The target is an Activator of Hsp90 ATPase 1 family protein from Toxoplasma gondii: MATQICVEELFAVPAHVLYEAFLDPHQMMRVGLGAPAEIDPKVGGRFSWFNKSIEGEITALTPNKEIQEKWRFAEWEPMVYSDVKMKFDAEESDTTRLTIEQSGIPLTDKFGNGNCDVRVREGWRQHILDRFEKVLGYPRQK

The starting binder is an antibody Fv: VH: QVQLVQSGAEVKKPGASVKVSCKAFGYTSTLYDIHWVRQAPGQGLEWVGWISILFGETNYAQKFQGRVTMTRDTSISTAYMELSRLRSDDTAVYYCARHEIFQMGMSIWGQGTMVTVSS VL: DIQMTQSPSSVSASVGDRVTIACRASESVSIFLNWYQQRPGKAPQLLIYAADFLHSGVPSRFSGSGSGTDFTLTINSLQPEDFATYYCQQYGTESFTFGGGTKLEIK

Co-folded model of the target and the binder:
Amino acid sequence: MATQICVEELFAVPAHVLYEAFLDPHQMMRVGLGAPAEIDPKVGGRFSWFNKSIEGEITALTPNKEIQEKWRFAEWEPMVYSDVKMKFDAEESDTTRLTIEQSGIPLTDKFGNGNCDVRVREGWRQHILDRFEKVLGYPRQK
Amino acid sequence: QVQLVQSGAEVKKPGASVKVSCKAFGYTSTLYDIHWVRQAPGQGLEWVGWISILFGETNYAQKFQGRVTMTRDTSISTAYMELSRLRSDDTAVYYCARHEIFQMGMSIWGQGTMVTVSS
Amino acid sequence: DIQMTQSPSSVSASVGDRVTIACRASESVSIFLNWYQQRPGKAPQLLIYAADFLHSGVPSRFSGSGSGTDFTLTINSLQPEDFATYYCQQYGTESFTFGGGTKLEIK
Repeated sequence: MATQICVEELFAVPAHVLYEAFLDPHQMMRVGLGAPAEIDPKVGGRFSWFNKSIEGEITALTPNKEIQEKWRFAEWEPMVYSDVKMKFDAEESDTTRLTIEQSGIPLTDKFGNGNCDVRVREGWRQHILDRFEKVLGYPRQK
Repeated sequence: QVQLVQSGAEVKKPGASVKVSCKAFGYTSTLYDIHWVRQAPGQGLEWVGWISILFGETNYAQKFQGRVTMTRDTSISTAYMELSRLRSDDTAVYYCARHEIFQMGMSIWGQGTMVTVSS
Repeated sequence: DIQMTQSPSSVSASVGDRVTIACRASESVSIFLNWYQQRPGKAPQLLIYAADFLHSGVPSRFSGSGSGTDFTLTINSLQPEDFATYYCQQYGTESFTFGGGTKLEIK
């Protein structure tokens, strides 16, 4: 069986700013607090984040609107990927609602540790989206 | 909560080797590195190296290249540091510390293992 | 290796005081600098990571600042438990290094 999560945040920046940050290895490295990041920002392009501890492949791009990915922690069983859909909905006053939907998260990693969905959700909120605000300077709204 | 428990104190003669263990307790993933840091009596902290628990990759301080080996056994949640050709100036407390992949520093430390090298 | 120079090597202060501790790198480490507190006979404890991120559970009277080569740890309104030795540690290269430490003593 697999699990899913949904994370949503409102940022006071235009949609293209958030969209581009997920496709720019320099911004990915800044969010990673210096951990190496790589990305080929095209459909079929591969990426890695946090020194290969996260890796995957871009499966769809809709400029400034949506990114879809195959995505995994490297501790998951080989060839086990979740599906990520990131939506960037532009709103009033140059704000953007970012919605991250992720499905197919395994119940356990390759070593039998559970709570993979909790680690994915905490990773998005605590180590990525919080840092968009603190490190990249993208203010969040309520 | 995660705890790191290290093996007990060791007394060695110059030229011998020592192997210190560091066992993780509590609910954990393998998305972390184990660092080894030593502290000679009355002195500051000195980084020895690290091992990736997930990948098994190692990185050693230049000073210890050729004398240190770091390994891990994920089936028992244990990391090891072995230091060979011991000298009296290797006398120190050796700490293991956990560094998670999200670059949040060495957030969890073992209690330390005193290694005394004397003739 | 990048050399980390801490100053002062020791400082005497009273409960309630504000103390700053400096750390200088021999070459730029960007923001990749951590601060640790070590009480006598204990393992170090993380205070600050990546120059100014407060570790979970660390009191807000601790703060960090700086980038590049010059970094500062500030402790506002010292408490009795803050009398310890403080270390900076860079991770801007593959070879990590610690500063020499700053001992904070009660006046």

Residues are numbered sequentially along each chain, not by an antibody scheme. The heavy chain meets a largely aromatic patch formed by target Phe50, Phe73 and His127, along with the loops bearing target Lys52, Glu75 and Phe111. The light chain covers target Leu33, Gly34, Lys134 and Val135. All structures and outcomes here are computed predictions, untested by experiment. Each variant is compared with its parent, the best design so far.

Neither heavy Asp33 in CDR-H1 nor light Thr93 in CDR-L3 has a steady target contact. What happens with heavy D33F and light T93S?

Result: The variant is a better predicted binder and becomes the parent. Heavy Phe33 just grazes target Asn51, and light Ser93 makes no lasting contact. Elsewhere, heavy Phe102 gains packing on target Ile54 and light Tyr91 hydrogen bonds to the target Leu33 backbone, while heavy Leu31 leaves target Phe73. The benefit may be indirect, and neither change can be credited alone.

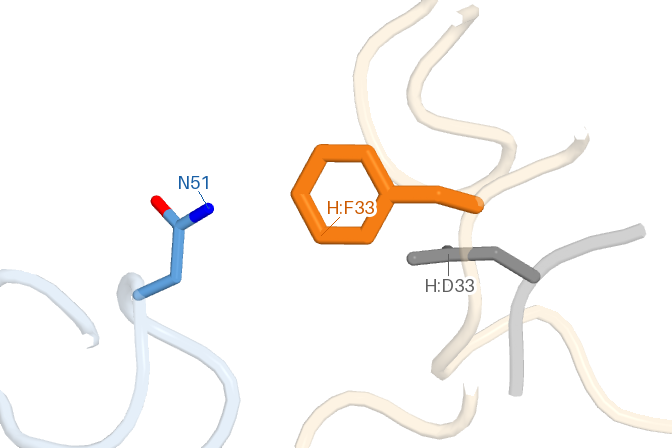
Heavy D33F beside target Asn51, with the old side chain in gray, the new one in orange and the target in blue. Only one of the repeated predictions is pictured each time, with dashes for its possible hydrogen bonds; the description keeps to bonds found in a majority of the models.

Heavy Ser29 in CDR-H1 hydrogen bonds to target Glu75, and heavy Phe33 brushes target Asn51. How do heavy S29K and F33T fare together?

Result: The predicted effect is negative, so the parent stays. Heavy Lys29 rests against target Glu75 without the hydrogen bond and lies near target Arg119, where like charges may repel. Heavy Thr33 has no steady contact, and heavy Thr28 and Ile101 both lose packing.

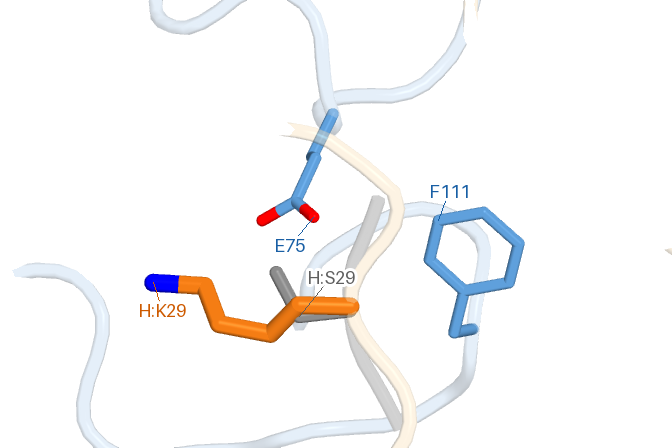
Heavy S29K with target Glu75 and Phe111.

Heavy Phe102 in CDR-H3 sits against target Phe50, Ile54, Phe73 and His127, its backbone hydrogen bonded to target Arg131. Light Ala50 in CDR-L2 touches target Leu33. What follows from heavy F102Q with light A50Y?

Result: This is a far poorer predicted binder and is dropped. The complex cannot be modelled reliably, so its contacts are unknown. A polar amide may suit the aromatic patch badly, or the much larger tyrosine may crowd target Leu33.

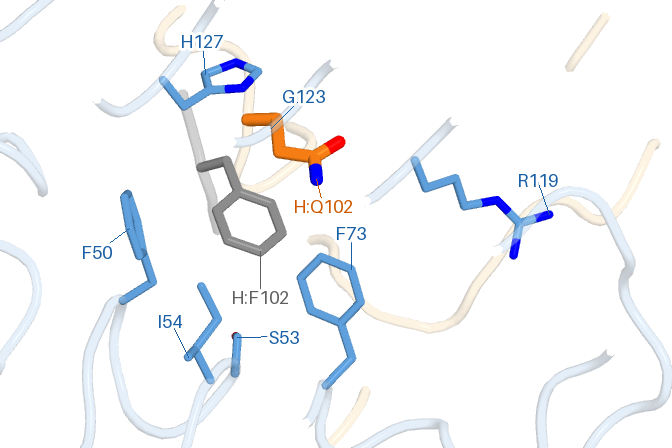
Heavy F102Q with target Phe50, Ile54, Phe73 and His127.

In CDR-H2, heavy Leu54 lies against target Ala74 and heavy Phe55 against target Lys52. What do heavy L54F and F55M do?

Result: The pair is predicted to weaken binding greatly and is not kept. Heavy Phe54 still meets target Ala74, but heavy Met55 hardly reaches target Lys52. Looser contact with the lysine may contribute, though it does not readily explain so large a loss.

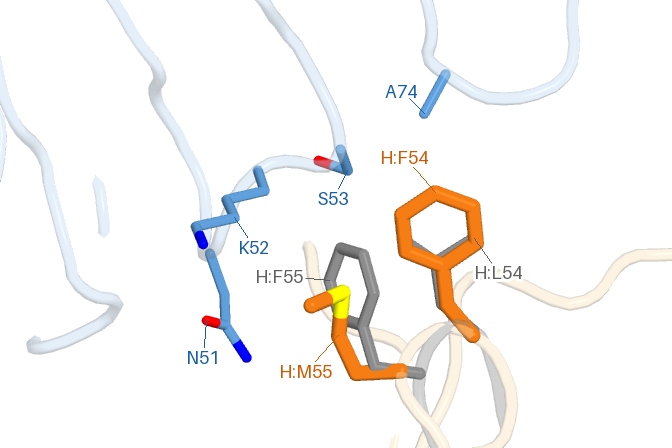
Heavy L54F and F55M near target Lys52 and Ala74.

Heavy Thr28 in CDR-H1 touches target Phe111 and hydrogen bonds through its backbone to target Asn113, while heavy Phe102 occupies the aromatic patch. How does a variant with heavy T28N and F102L compare?

Result: It is a poorer predicted binder, and the parent stands. Heavy Asn28 keeps the same contacts, and heavy Leu102 keeps all but target Ile54. The smaller leucine probably fills the patch less well, although the changes are not separated.

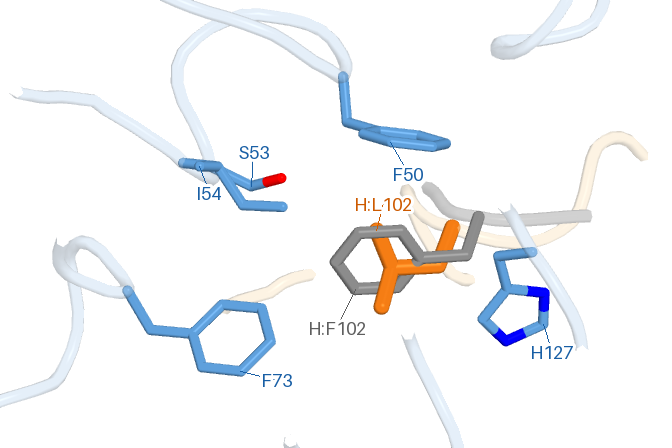
Heavy F102L among target Phe50, Ile54, Phe73 and His127.

What if heavy Thr28, with its contacts to target Phe111 and Asn113, is the only residue altered, by T28R?

Result: The change is predicted to strengthen binding and is carried forward. Heavy Arg28 has the same packing partner and backbone hydrogen bond as the threonine, so the contacts leave the gain unexplained.

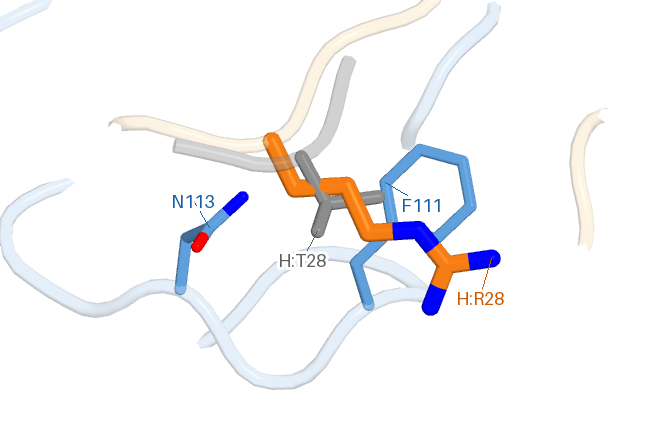
Heavy T28R beside target Phe111 and Asn113.

Light Ser30 in CDR-L1 has no consistent partner on the target. What is the effect of light S30D?

Result: The predicted effect is positive, and this variant is the new parent. Light Asp30 forms a salt bridge with target Arg30. Since nothing else is changed, the gain likely comes from giving an idle position a charge opposite to its neighbour's.

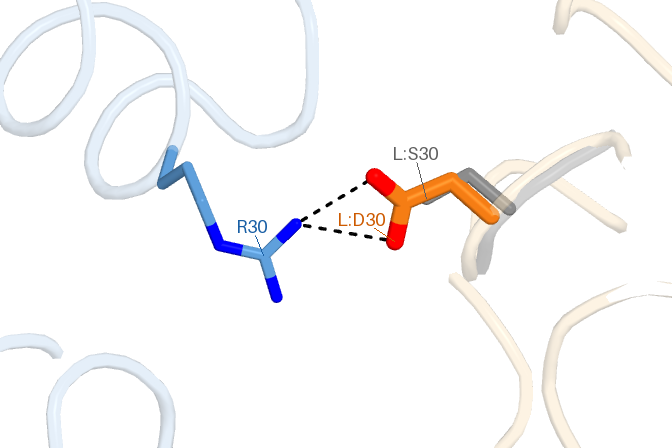
Light S30D with target Arg30.

Heavy Ser29 hydrogen bonds to target Glu75, and heavy Leu54 now contacts target Ser53 and Ala74. What comes of heavy S29G with L54D?

Result: Binding is predicted to weaken, so neither change is kept. Heavy Asp54 makes a salt bridge with target Lys110, but heavy Gly29 only skims target Glu75 and Phe111. Target Glu75 loses hydrogen bonds from heavy positions 29 and 30, though it gains one from the heavy Leu31 backbone. The new contacts apparently fail to repay the loss of the serine hydroxyl, the leucine packing or both.

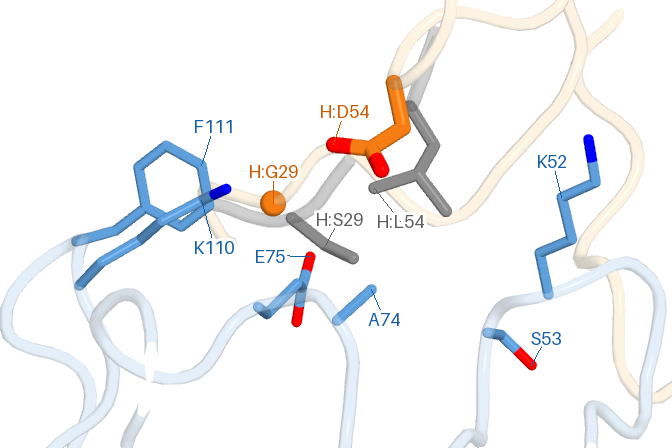
Heavy L54D and S29G with target Ser53, Ala74, Glu75, Lys110 and Phe111.

Light Phe32 in CDR-L1 lies over target Leu33 and Gly34. How does light F32S fare?

Result: The variant is a poorer predicted binder and is set aside. Light Ser32 retains only a faint contact with target Leu33. A broad ring can cover a leucine and the exposed backbone of a glycine, which a small polar side chain probably cannot.

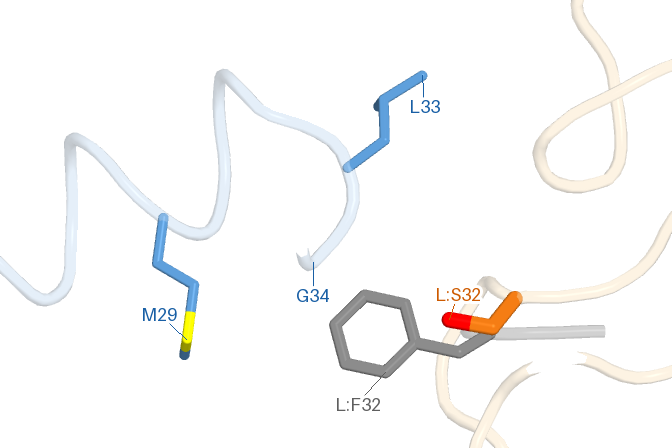
Light F32S beside target Met29, Leu33 and Gly34.

Heavy Phe55 leans on target Lys52, and heavy Phe102 on target Phe50, Ile54, Phe73 and His127. What happens with heavy F55D and F102W?

Result: Together they are predicted to strengthen binding, and both join the parent. Heavy Asp55 forms a salt bridge with target Lys52. Heavy Trp102 keeps the phenylalanine's contacts and also reaches target Gly123, while heavy Ile101 trades target Phe50 for Phe73. Charge pairing and a fuller fit in the patch are both plausible causes, but their shares are unknown.

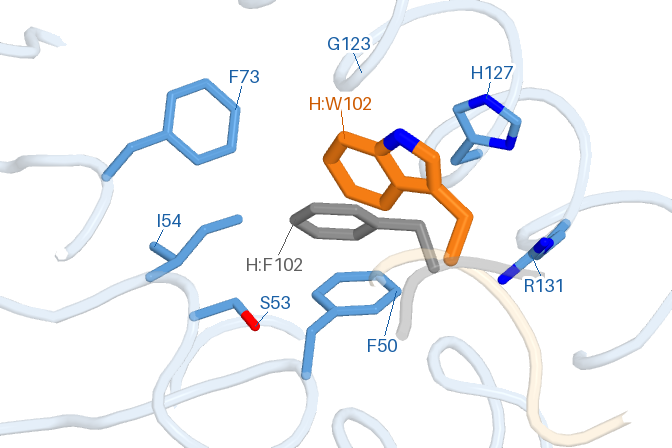
Heavy F102W among target Phe50, Ile54, Phe73, Gly123 and His127.

Heavy Arg28 contacts target Phe111 and Asn113, and heavy Leu54 now rests on target Lys52 and Ala74. What do heavy R28T and L54R do?

Result: Their predicted effect is negative, leaving the parent in place. Heavy Thr28 lacks the backbone hydrogen bond to target Asn113. Heavy Arg54 packs against target Lys52 and bonds to its backbone, but the heavy Asp55 salt bridge disappears. The added positive charge may disturb that pairing, and undoing the earlier change at heavy position 28 probably costs something too.

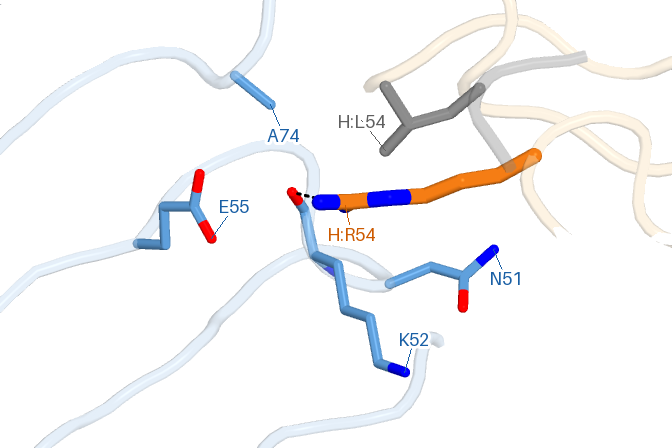
Heavy L54R near target Asn51, Lys52, Glu55 and Ala74.

Heavy Trp102 spans the aromatic patch, and light Tyr91 in CDR-L3 hydrogen bonds to the target Leu33 backbone. How does heavy W102Y with light Y91W compare?

Result: The variant is a much poorer predicted binder and is discarded. Heavy Tyr102 loses target Ile54, Phe73 and Gly123, and light Trp91 merely grazes target Leu33, without the hydrogen bond. The heavy Asp55 salt bridge also goes. Either change could be responsible, and contacts gained elsewhere do not appear to compensate.

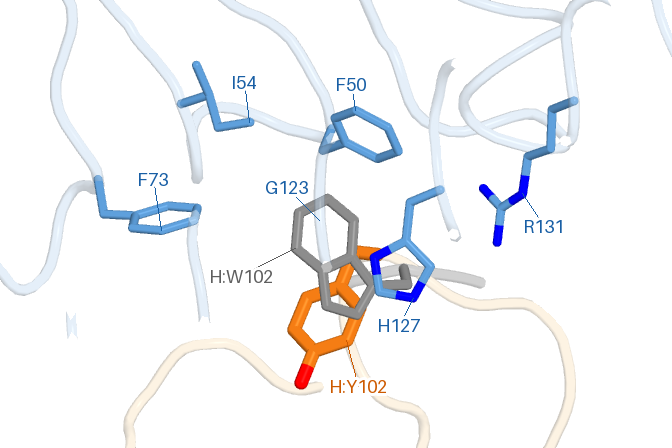
Heavy W102Y with target Phe50, Ile54, Phe73, Gly123 and His127.

Heavy Arg28 meets target Phe111 and Asn113, while heavy Ile101 in CDR-H3 sits on target Ser53 and Phe73. What follows from heavy R28L and I101Q?

Result: Predicted binding is about the same, and the parent is retained. Heavy Leu28 preserves the arginine's contacts. Heavy Gln101 keeps the packing and adds hydrogen bonds to target Ser53 and Arg119. Those bonds may only repay the cost of stripping water from the amide, or the two changes may offset each other.

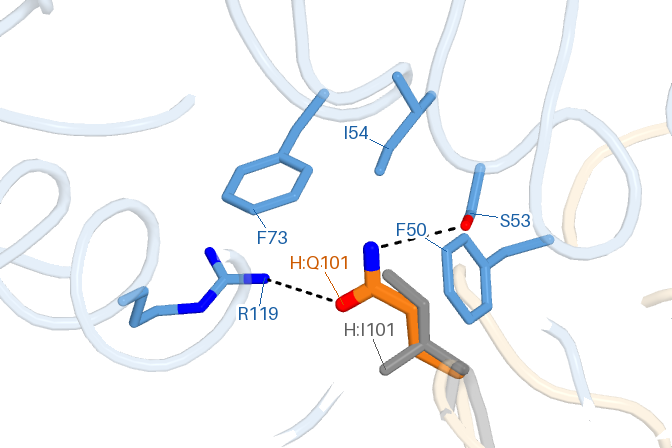
Heavy I101Q beside target Ser53, Phe73 and Arg119.

Light Tyr91 bonds to the backbone of target Leu33. What does light Y91W do by itself?

Result: It is predicted to weaken binding sharply, so the tyrosine stays. Light Trp91 has no stable target contact. Light Asp52 loses its salt bridge with target Lys134, light Phe53 leaves target Leu33, and heavy Ile101 leaves target Phe73. The bulkier ring lacks the tyrosine hydroxyl and probably shifts the surrounding interface as well.

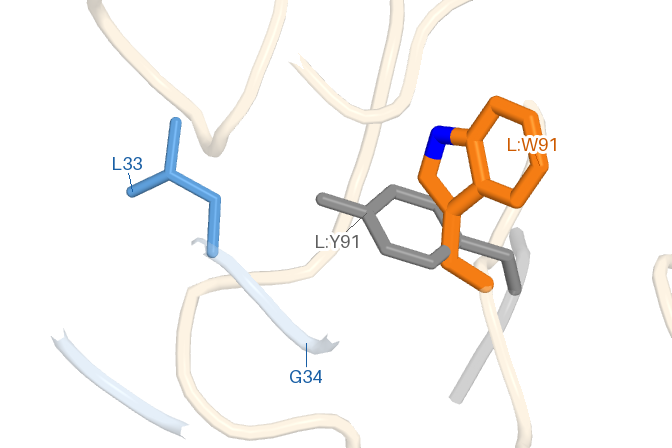
Light Y91W with target Leu33 and Gly34.

Heavy Ser29 donates a hydrogen bond to target Glu75. What is the effect of heavy S29T?

Result: The predicted effect is roughly neutral, and the parent keeps serine. Heavy Thr29 makes the same bond, which suggests that either small hydroxyl side chain serves here.

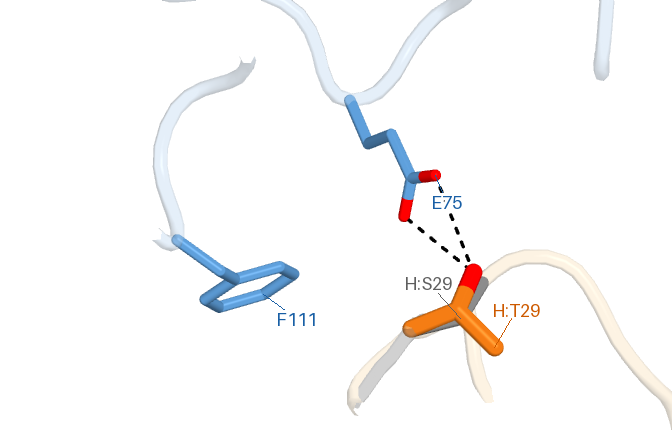
Heavy S29T near target Glu75 and Phe111.

Heavy Leu31 in CDR-H1 touches target Ser53 and Glu75, and light Tyr91 bonds to target Leu33. What happens when heavy L31H accompanies light Y91W?

Result: The predicted effect is strongly negative, and both are dropped. Heavy His31 adds contact with target Ala74 and a backbone hydrogen bond to target Glu75. Light Trp91 now lies against target Leu33 and Gly34, but still lacks the hydrogen bond. Given its large effect alone, light Y91W is the likely cause.

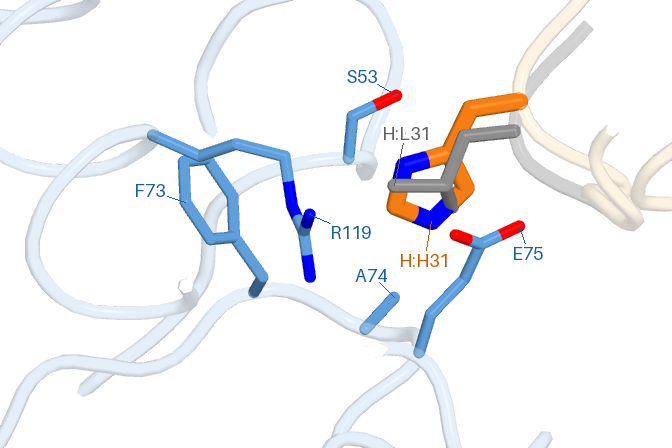
Heavy L31H with target Ser53, Ala74 and Glu75.

With heavy Leu31 on target Ser53 and Glu75, and heavy Trp102 across the aromatic patch, how do heavy L31F and W102F fare?

Result: They give a far poorer predicted binder, which is not kept. Heavy Phe31 adds target Phe73 and Ala74, but heavy Phe102, while gaining target Ser53, loses target Ile54, Phe73 and Gly123. Heavy Ile101 also leaves target Phe73. Heavy Phe102 reaches that residue in earlier parents, so the new ring at heavy position 31 may be competing for it. Neither change is isolated.

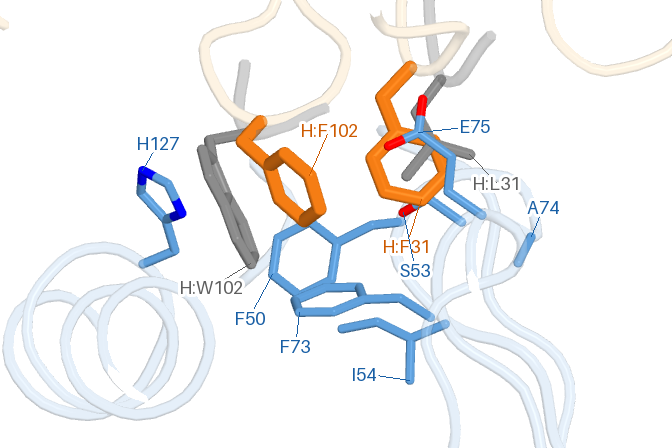
Heavy W102F and L31F among target Phe50, Ile54, Phe73, Glu75 and His127.

The best design carries heavy T28R, D33F, F55D and F102W with light S30D and T93S. It is a far better predicted binder than the start, with a confidently modelled interface: VH: QVQLVQSGAEVKKPGASVKVSCKAFGYRSTLYFIHWVRQAPGQGLEWVGWISILDGETNYAQKFQGRVTMTRDTSISTAYMELSRLRSDDTAVYYCARHEIWQMGMSIWGQGTMVTVSS VL: DIQMTQSPSSVSASVGDRVTIACRASESVDIFLNWYQQRPGKAPQLLIYAADFLHSGVPSRFSGSGSGTDFTLTINSLQPEDFATYYCQQYGSESFTFGGGTKLEIK

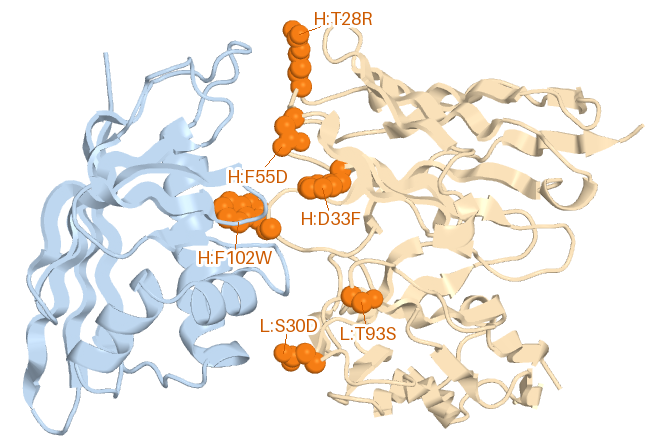
The whole final complex, with the target in pale blue, the binder in pale orange and the side chains that differ from the start as orange spheres.

Against this target, the predictions favor a large aromatic side chain at heavy position 102, where tryptophan covers target Phe50, Ile54, Phe73, Gly123 and His127. They also favor enclosing target Leu33, with a ring at light position 32, support from light Tyr49, Ala50 and Phe53, and a hydrogen bond from light Tyr91 to its backbone.

Around these patches, the favored design pairs acidic side chains with the target's basic ones: light Asp30 with target Arg30, light Asp52 with target Lys134, and heavy Asp55 with target Lys52. Serine or threonine at heavy position 29 suits target Glu75. Arginine is preferred to threonine at heavy position 28, although the contacts do not show why.

The clearest things to avoid are tryptophan at light position 91 and serine at light position 32, each predicted to weaken binding alone. Smaller or polar residues at heavy position 102 and replacements for heavy Leu54 also look unfavorable, though that evidence comes only from paired changes.